Scientist: The target is a GntR family transcriptional regulator from a Bacillota bacterium, and the site is chemically mixed. A helix offers greasy and aromatic side chains, acids and lysines crowd its edges, and the neighbouring strands add tyrosines. How does a nanobody satisfy all of that at once?
Target: MDIVLSSKSPLPIYKQIEECIKSDILSRKLKGDEPLPSIRQLASSLKISVITIKNAYEELEKDGFIYSCPGKGFYVCFFTEAQLRLYKKAIVKQTIENQMSYLRPMGISEEEIKDVFKNVK
Starting nanobody: QVQLVESGGGLAKPGGSLRLSCVATGTIIRGNILGWYRQAPGKDRELVAEITSSKYLDYADSVKGRFTISRDDAKNAVYLQMSDLKSEDTAVYYCNIQLLRRRPSGQPGGDYWGQGTRVTVSS

Backbone model:
Amino acid sequence: MDIVLSSKSPLPIYKQIEECIKSDILSRKLKGDEPLPSIRQLASSLKISVITIKNAYEELEKDGFIYSCPGKGFYVCFFTEAQLRLYKKAIVKQTIENQMSYLRPMGISEEEIKDVFKNVK
Amino acid sequence: QVQLVESGGGLAKPGGSLRLSCVATGTIIRGNILGWYRQAPGKDRELVAEITSSKYLDYADSVKGRFTISRDDAKNAVYLQMSDLKSEDTAVYYCNIQLLRRRPSGQPGGDYWGQGTRVTVSS
């Protein structure tokens, strides 16, 4: 698991950690039922506060990407291929909907947005 | 023993509304995938809506904008709000839970279904 943090990112550190782990889960770099480092281990490794790692893990657990086992630590959720596709499809839909909600009050039409998407690579 | 109990089905007129409820016992729904499926006479069971965590939703094209899935993890329940009902929505509606596999805790995973609740839309 490789976590790359950037001071140039507009995201808080805990959010950057969350996104790195989420990306590794969705790409299967982290496999289902694989153990994650303890909060203290990861905090020490990244030289970041325990609270920051705890917040990232709590958000990942809340969003259903990791789970905890009492006395054993945190683990990556196991998804079948169909389940993984459901999560990816839903993330795409939510991301697009959020952008549309941001753009629509600016008077940008859905037709203008669709024309831009025809050229997105 | 995992059990799912649907309720809220019945007769509705075109353009009407119904709210389906599904309560799970024998497991917790938090962290698992929940869905509503339907089966019209002579047809295969088809997906209506799915919800993962509280954030991620998917709908069949035929119900988008008319149906809303939601979950209440504290009540161990999942709901389907159906609006602008059409005759084509007539079917038996089934609640589904996909328990995620969690080997370190001994949870094998599984796919569980309710008994179904009938929805009939006719004039």

Colleague: One change set at a time, each judged against the best design so far, the incumbent. Every structure and binding effect we discuss is computed, not measured. Numbering simply runs along each chain. At the start, the binder's CDR2 faces target helix residues Leu86 and Tyr87, while its CDR3 reaches target Asp33, Tyr67 and Phe78.

Scientist: Begin in CDR2, with threonine 52 to phenylalanine. The threonine touches the target's Leu86 and Tyr87.

Colleague: This mutant is predicted to strengthen binding, so Phe52 joins the incumbent. It keeps both contacts and adds target Ala90, probably because a larger, greasier side chain covers more of this helix.

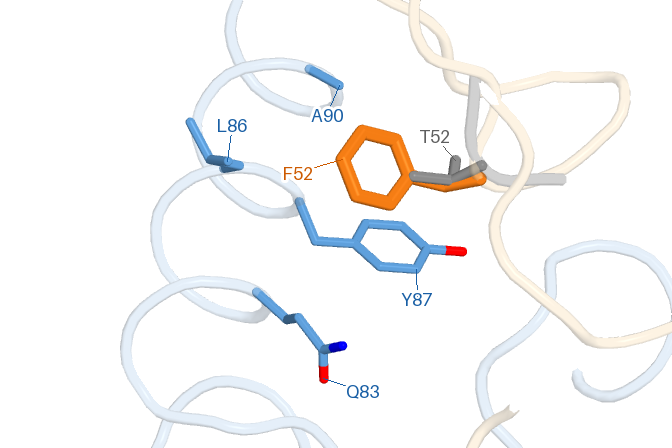
Threonine 52 to phenylalanine, with the old side chain in gray, the new one in orange and target residues Gln83, Leu86, Tyr87 and Ala90 in blue. The close-ups each come from a single predicted structure, whose polar contacts are dashed; a bond that most other predictions lack is treated as absent in the text.

Scientist: Next, isoleucine 33 to leucine in CDR1. The isoleucine lies against target Phe79 and Gln83.

Colleague: It scores far below the incumbent, which stays. Leu33 only grazes target Gln83 and Leu86. The two side chains are equally greasy, so the difference in shape probably costs the fit here.

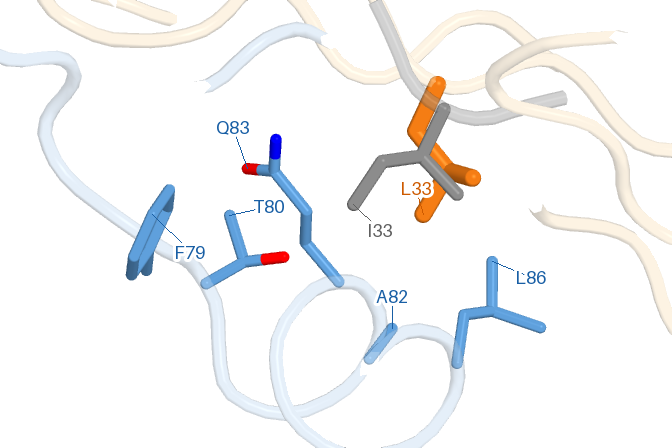
Isoleucine 33 to leucine, near target residues Phe79, Thr80, Ala82, Gln83 and Leu86.

Scientist: Now three together: phenylalanine 52 to leucine, lysine 55 to aspartate and arginine 102 to isoleucine. Phe52 covers target Leu86, Tyr87 and Ala90, Lys55 has a salt bridge to target Asp63, and Arg102 rests on target Tyr67.

Colleague: Affinity is expected to drop sharply, and none of the three is kept. Leu52 loses Ala90, Ile102 still meets Tyr67, and Asp55 merely skims target Gln94. Binder Arg30 gains a salt bridge to target Glu59, evidently not enough. Putting a negative charge near target acids is a likely cost, though the trio can't be separated.

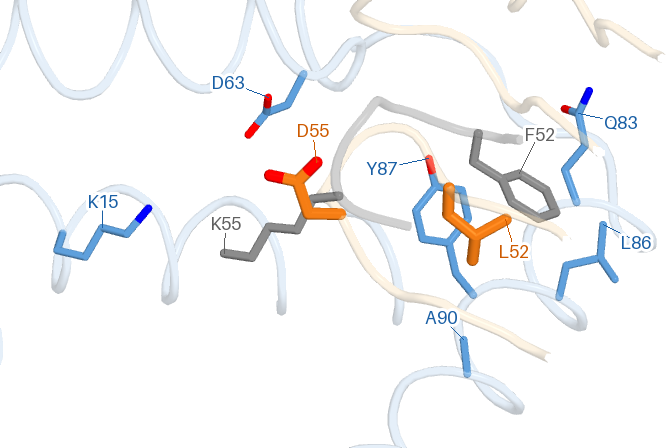
Phenylalanine 52 to leucine and lysine 55 to aspartate, near target residues Lys15, Asp63, Gln83, Leu86, Tyr87 and Ala90.

Scientist: What about phenylalanine 52 to tyrosine, aspartate 58 to asparagine and arginine 101 to tyrosine? Phe52 sits as before, Asp58 has a salt bridge to target Lys93, and Arg101 has one to target Asp33 while touching Phe78.

Colleague: The modelled interaction gets much weaker, and the incumbent stands. The model can't place this mutant reliably, so there are no new contacts to read. Losing two charged side chains that face opposite charges may contribute.

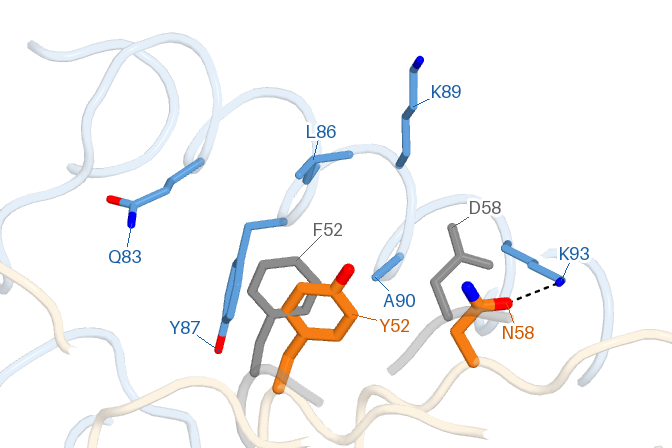
Phenylalanine 52 to tyrosine and aspartate 58 to asparagine, near target residues Gln83, Leu86, Tyr87, Lys89, Ala90 and Lys93.

Scientist: Then isoleucine 33 to leucine again, now with phenylalanine 52 to isoleucine and glutamine 98 to glutamate. Ile33 touches target Phe79 and Gln83, Phe52 covers the helix, and Gln98 hydrogen-bonds to target Gln83.

Colleague: This mutant scores above the incumbent, and all three changes carry forward. The binder shifts on the target. Ile52 meets Asp63, Gln83, Leu86 and Tyr87, Leu33 keeps Gln83, and Glu98 moves to Thr80. Binder Ser53 now hydrogen-bonds to target Asp63, and Lys55 adds a salt bridge to target Glu18. Those polar gains probably help, but no single change earns the credit. Leu33 evidently depends on its company.

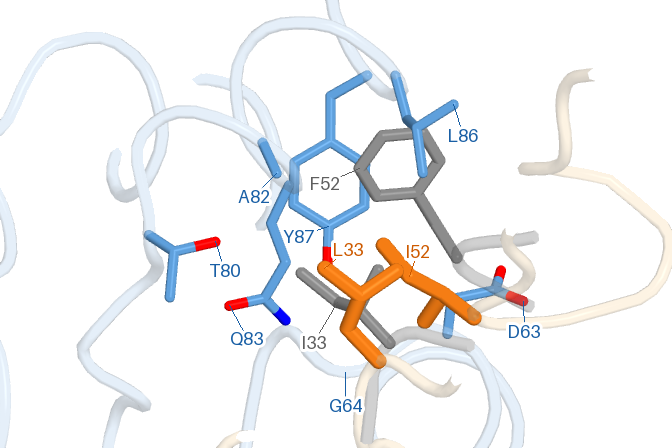
Isoleucine 33 to leucine and phenylalanine 52 to isoleucine, near target residues Asp63, Gly64, Thr80, Ala82, Gln83, Leu86 and Tyr87.

Scientist: Isoleucine 52 to glutamine, alone? The isoleucine touches target Asp63, Gln83, Leu86 and Tyr87.

Colleague: It is predicted to weaken binding, so Ile52 stays. Gln52 gains a hydrogen bond to target Gln83 but loses Leu86. A polar side chain is probably a poorer match for this greasy stretch of helix.

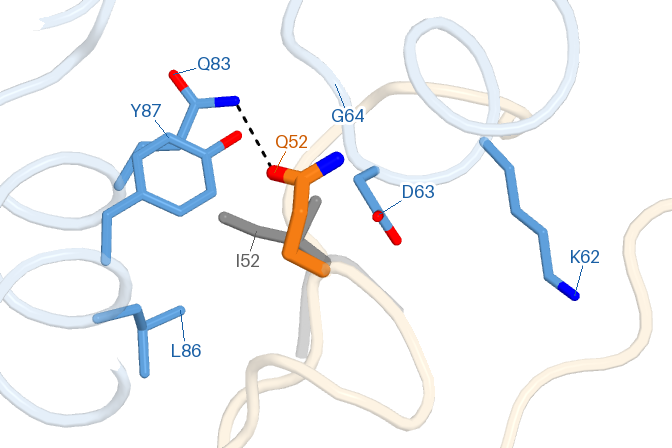
Isoleucine 52 to glutamine, near target residues Lys62, Asp63, Gly64, Gln83, Leu86 and Tyr87.

Scientist: The same glutamine 52, with arginine 102 to tyrosine and serine 105 to threonine? Arg102 rests on target Tyr67, and Ser105 only brushes Tyr67 and Cys69.

Colleague: Affinity is expected to fall heavily, and nothing is adopted. Gln52 now misses both Leu86 and Tyr87, Tyr102 keeps Tyr67, and Thr105 has no steady contact. Glutamine 52 probably accounts for part of the loss, as it does alone. The rest can't be assigned.

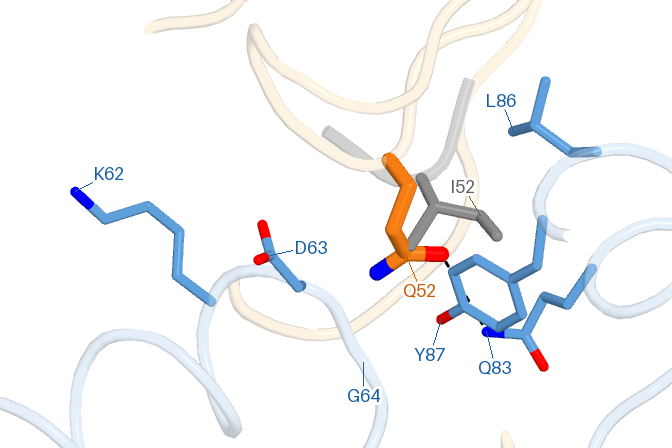
Isoleucine 52 to glutamine in the triple mutant, near target residues Lys62, Asp63, Gly64, Gln83, Leu86 and Tyr87.

Scientist: Consider glycine 31 to leucine, leucine 100 to methionine and arginine 102 to tyrosine. Gly31 grazes the target around Lys62, Leu100 touches target Phe78, Phe79 and Thr80, and Arg102 rests on Tyr67.

Colleague: The predictions see essentially no difference, so the incumbent is unchanged. Leu31 finds no steady contact and Met100 moves to target Tyr67. Tyr102 stays on Tyr67, and its side chain hydrogen-bonds to the backbone of target Ser68. Gains and losses probably cancel.

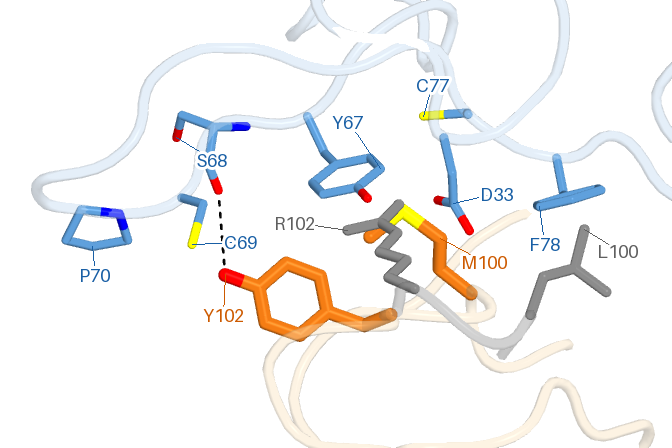
Leucine 100 to methionine and arginine 102 to tyrosine, near target residues Asp33, Tyr67, Ser68, Cys69, Pro70, Cys77 and Phe78.

Scientist: Serine 53 to asparagine, lysine 55 to tyrosine and glutamate 98 to glutamine? Ser53 hydrogen-bonds to target Asp63, Lys55 has salt bridges to target Glu18, Glu59 and Asp63, and Glu98 touches Thr80.

Colleague: That mutant scores far below the incumbent and is dropped. Again the model offers no dependable placement. Tyrosine lacks the positive charge that answers those three acids, a likely part of the loss, though the changes came together.

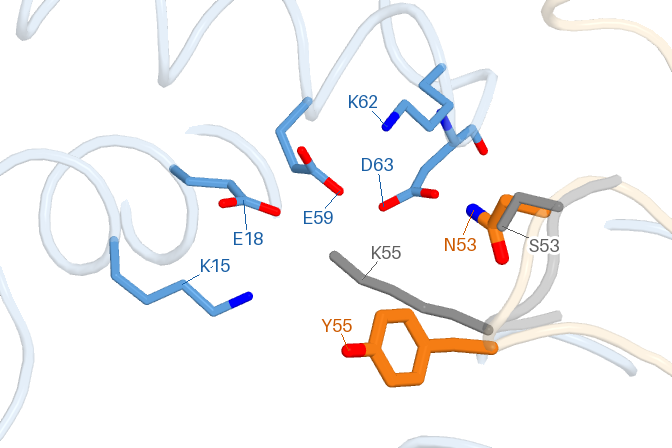
Serine 53 to asparagine and lysine 55 to tyrosine, laid onto the earlier design's pose, near target residues Lys15, Glu18, Glu59, Lys62 and Asp63.

Scientist: And glutamate 98 to aspartate with proline 104 to threonine? Glu98 touches target Thr80. Pro104 lies against target Asp33 and Tyr75, and its backbone hydrogen-bonds to Lys72.

Colleague: The modelled interaction gets weaker, and both changes are left out. Yet Asp98 hydrogen-bonds to Thr80, and Thr104 hydrogen-bonds to target Tyr67 while keeping the backbone bond to Lys72. Thr104 does lose Asp33, but the contacts don't really explain the result.

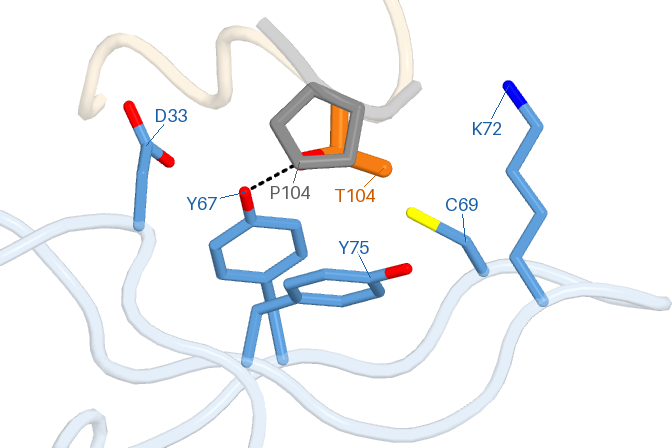
Proline 104 to threonine, near target residues Asp33, Tyr67, Cys69, Lys72 and Tyr75.

Scientist: Leucine 100 to serine with proline 104 to tyrosine? Leu100 touches target Phe78, Phe79 and Thr80, and Pro104 is as you just described.

Colleague: This pair is expected to enhance affinity, and both changes enter the incumbent. Ser100's side chain hydrogen-bonds to the backbone of target Phe78. Tyr104 lies against Asp33, Tyr67 and Tyr75, with backbone hydrogen bonds to Tyr67 and Lys72. A broad aromatic ring probably suits the target's tyrosines, but the pair shares the credit.

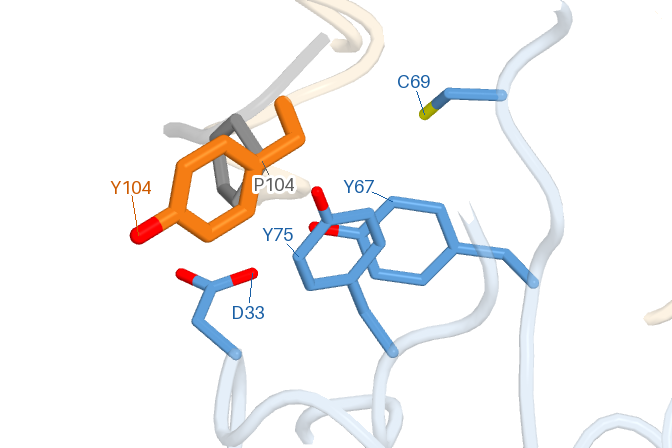
Proline 104 to tyrosine, near target residues Asp33, Tyr67, Cys69 and Tyr75.

Scientist: Serine 53 to tyrosine with tyrosine 104 to glutamate? Ser53 hydrogen-bonds to target Asp63, and Tyr104 has the contacts you just gave.

Colleague: Binding is predicted to weaken greatly, so the incumbent holds. The binder shifts, and Tyr53 leaves Asp63 for target Phe79 and Tyr87. Glu104 gains a salt bridge to target Lys72 but loses Asp33. Trading an aromatic ring for a negative charge near that aspartate is a plausible cost, not an isolated one.

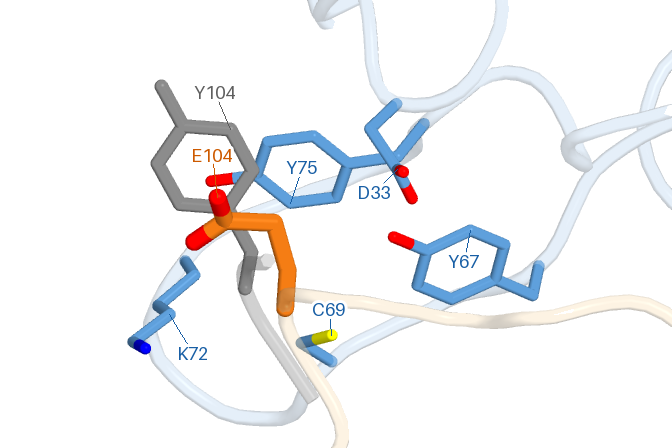
Tyrosine 104 to glutamate, near target residues Asp33, Tyr67, Cys69, Lys72 and Tyr75.

Scientist: Glutamate 50 to threonine, by itself? The glutamate touches target Leu86.

Colleague: It scores level with the incumbent, and Glu50 remains. Thr50 still touches Leu86, so the negative charge probably matters little here.

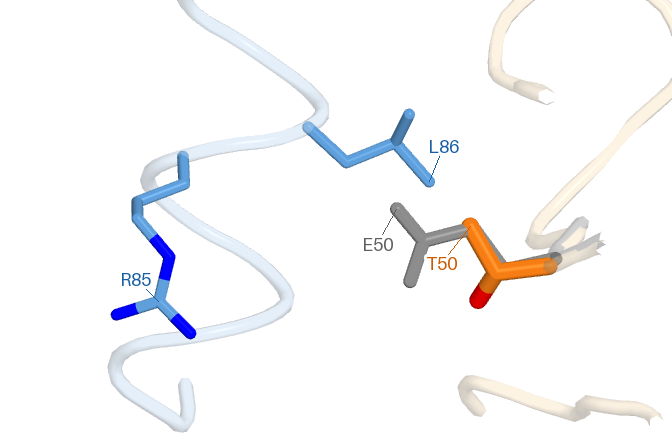
Glutamate 50 to threonine, near target residues Arg85 and Leu86.

Scientist: Glutamate 50 to phenylalanine, arginine 103 to lysine and tyrosine 104 to phenylalanine? Arg103 touches target Asp33, with backbone hydrogen bonds to Asp33 and Tyr67. Glu50 and Tyr104 are as before.

Colleague: A steep loss of affinity is expected, and none is kept. The binder shifts again. Phe50 adds target Ala90, and Lys103 keeps only its backbone bond to Tyr67. Phe104 touches Cys69, Lys72 and Tyr75 but loses both backbone bonds. Those lost bonds probably hurt, whichever change is responsible.

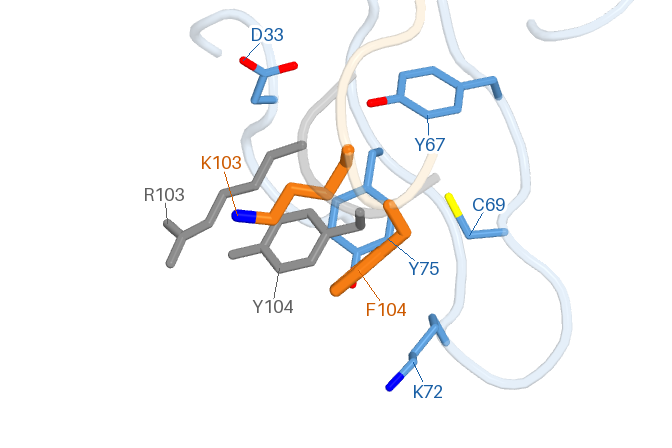
Arginine 103 to lysine and tyrosine 104 to phenylalanine, near target residues Asp33, Tyr67, Cys69, Lys72 and Tyr75.

Scientist: Leucine 57 to isoleucine, tyrosine 104 to leucine and serine 105 to threonine? Leu57 grazes target Leu86, Tyr104 is unchanged, and Ser105 touches Tyr67.

Colleague: No real shift in affinity is predicted, so the incumbent stays. Ile57 still grazes Leu86, and Leu104 and Thr105 both add target Cys69. Leu104 loses the backbone bond to Lys72, and Arg103 loses its touch on Asp33. The extra greasy contact probably offsets those losses.

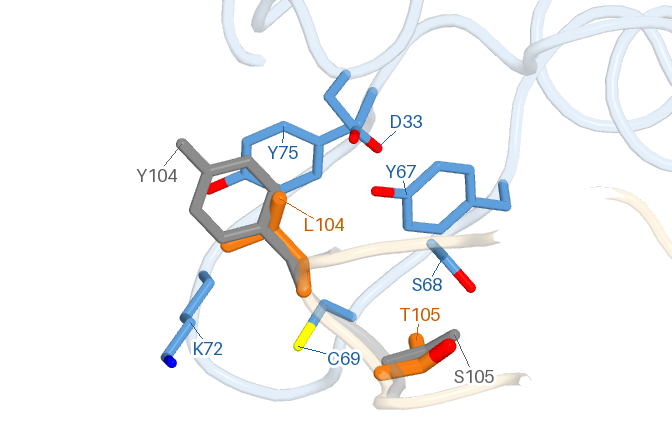
Tyrosine 104 to leucine and serine 105 to threonine, near target residues Asp33, Tyr67, Ser68, Cys69, Lys72 and Tyr75.

Scientist: So which design finishes best?

Colleague: The one carrying Leu33, Ile52, Glu98, Ser100 and Tyr104, predicted to bind far more strongly than the start.
Final nanobody: QVQLVESGGGLAKPGGSLRLSCVATGTIIRGNLLGWYRQAPGKDRELVAEIISSKYLDYADSVKGRFTISRDDAKNAVYLQMSDLKSEDTAVYYCNIELSRRRYSGQPGGDYWGQGTRVTVSS

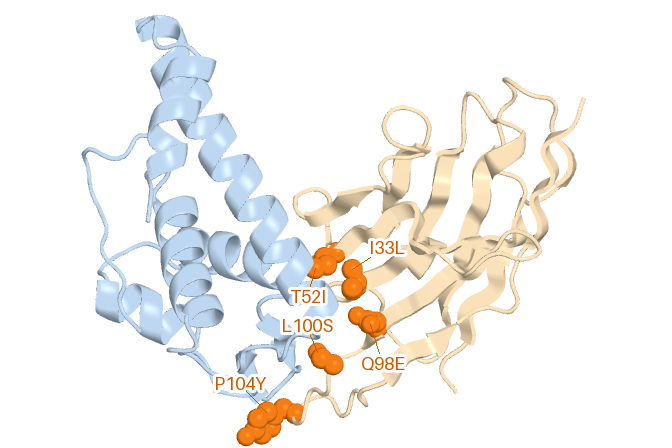
The whole final complex, with the target in pale blue, the binder in pale orange and the side chains that differ from the start as orange spheres.

Scientist: What does this target want from a binder, then?

Colleague: The predictions favor a greasy side chain at binder position 52, against target Leu86 and Tyr87. Phenylalanine beats threonine there, and isoleucine beats glutamine, both in single changes. Beside it, keep Lys55 facing target Glu18, Glu59 and Asp63, and Ser53 bonded to Asp63. Every mutant that replaces either one loses heavily, though always with other changes aboard. Asp58, opposite target Lys89, carries the same advice and the same doubt.

Scientist: And the rest?

Colleague: Position 33 depends on context: leucine fails beside Phe52 but is accepted with Ile52 and Glu98. Position 50 tolerates threonine. In CDR3, Glu98 meets target Thr80, and both mutants that replace it score lower, always in company. Ser100 and Tyr104 arrive together, so their shares are unknown. At 104, a side chain that covers target Tyr67 and Tyr75 while the backbone stays bonded looks best. Tyrosine does this, and leucine holds level in its trio, whereas the mutants with glutamate or phenylalanine fall far behind. Above all, avoid a polar side chain at 52, and be wary of placing negative charge beside the target's acids.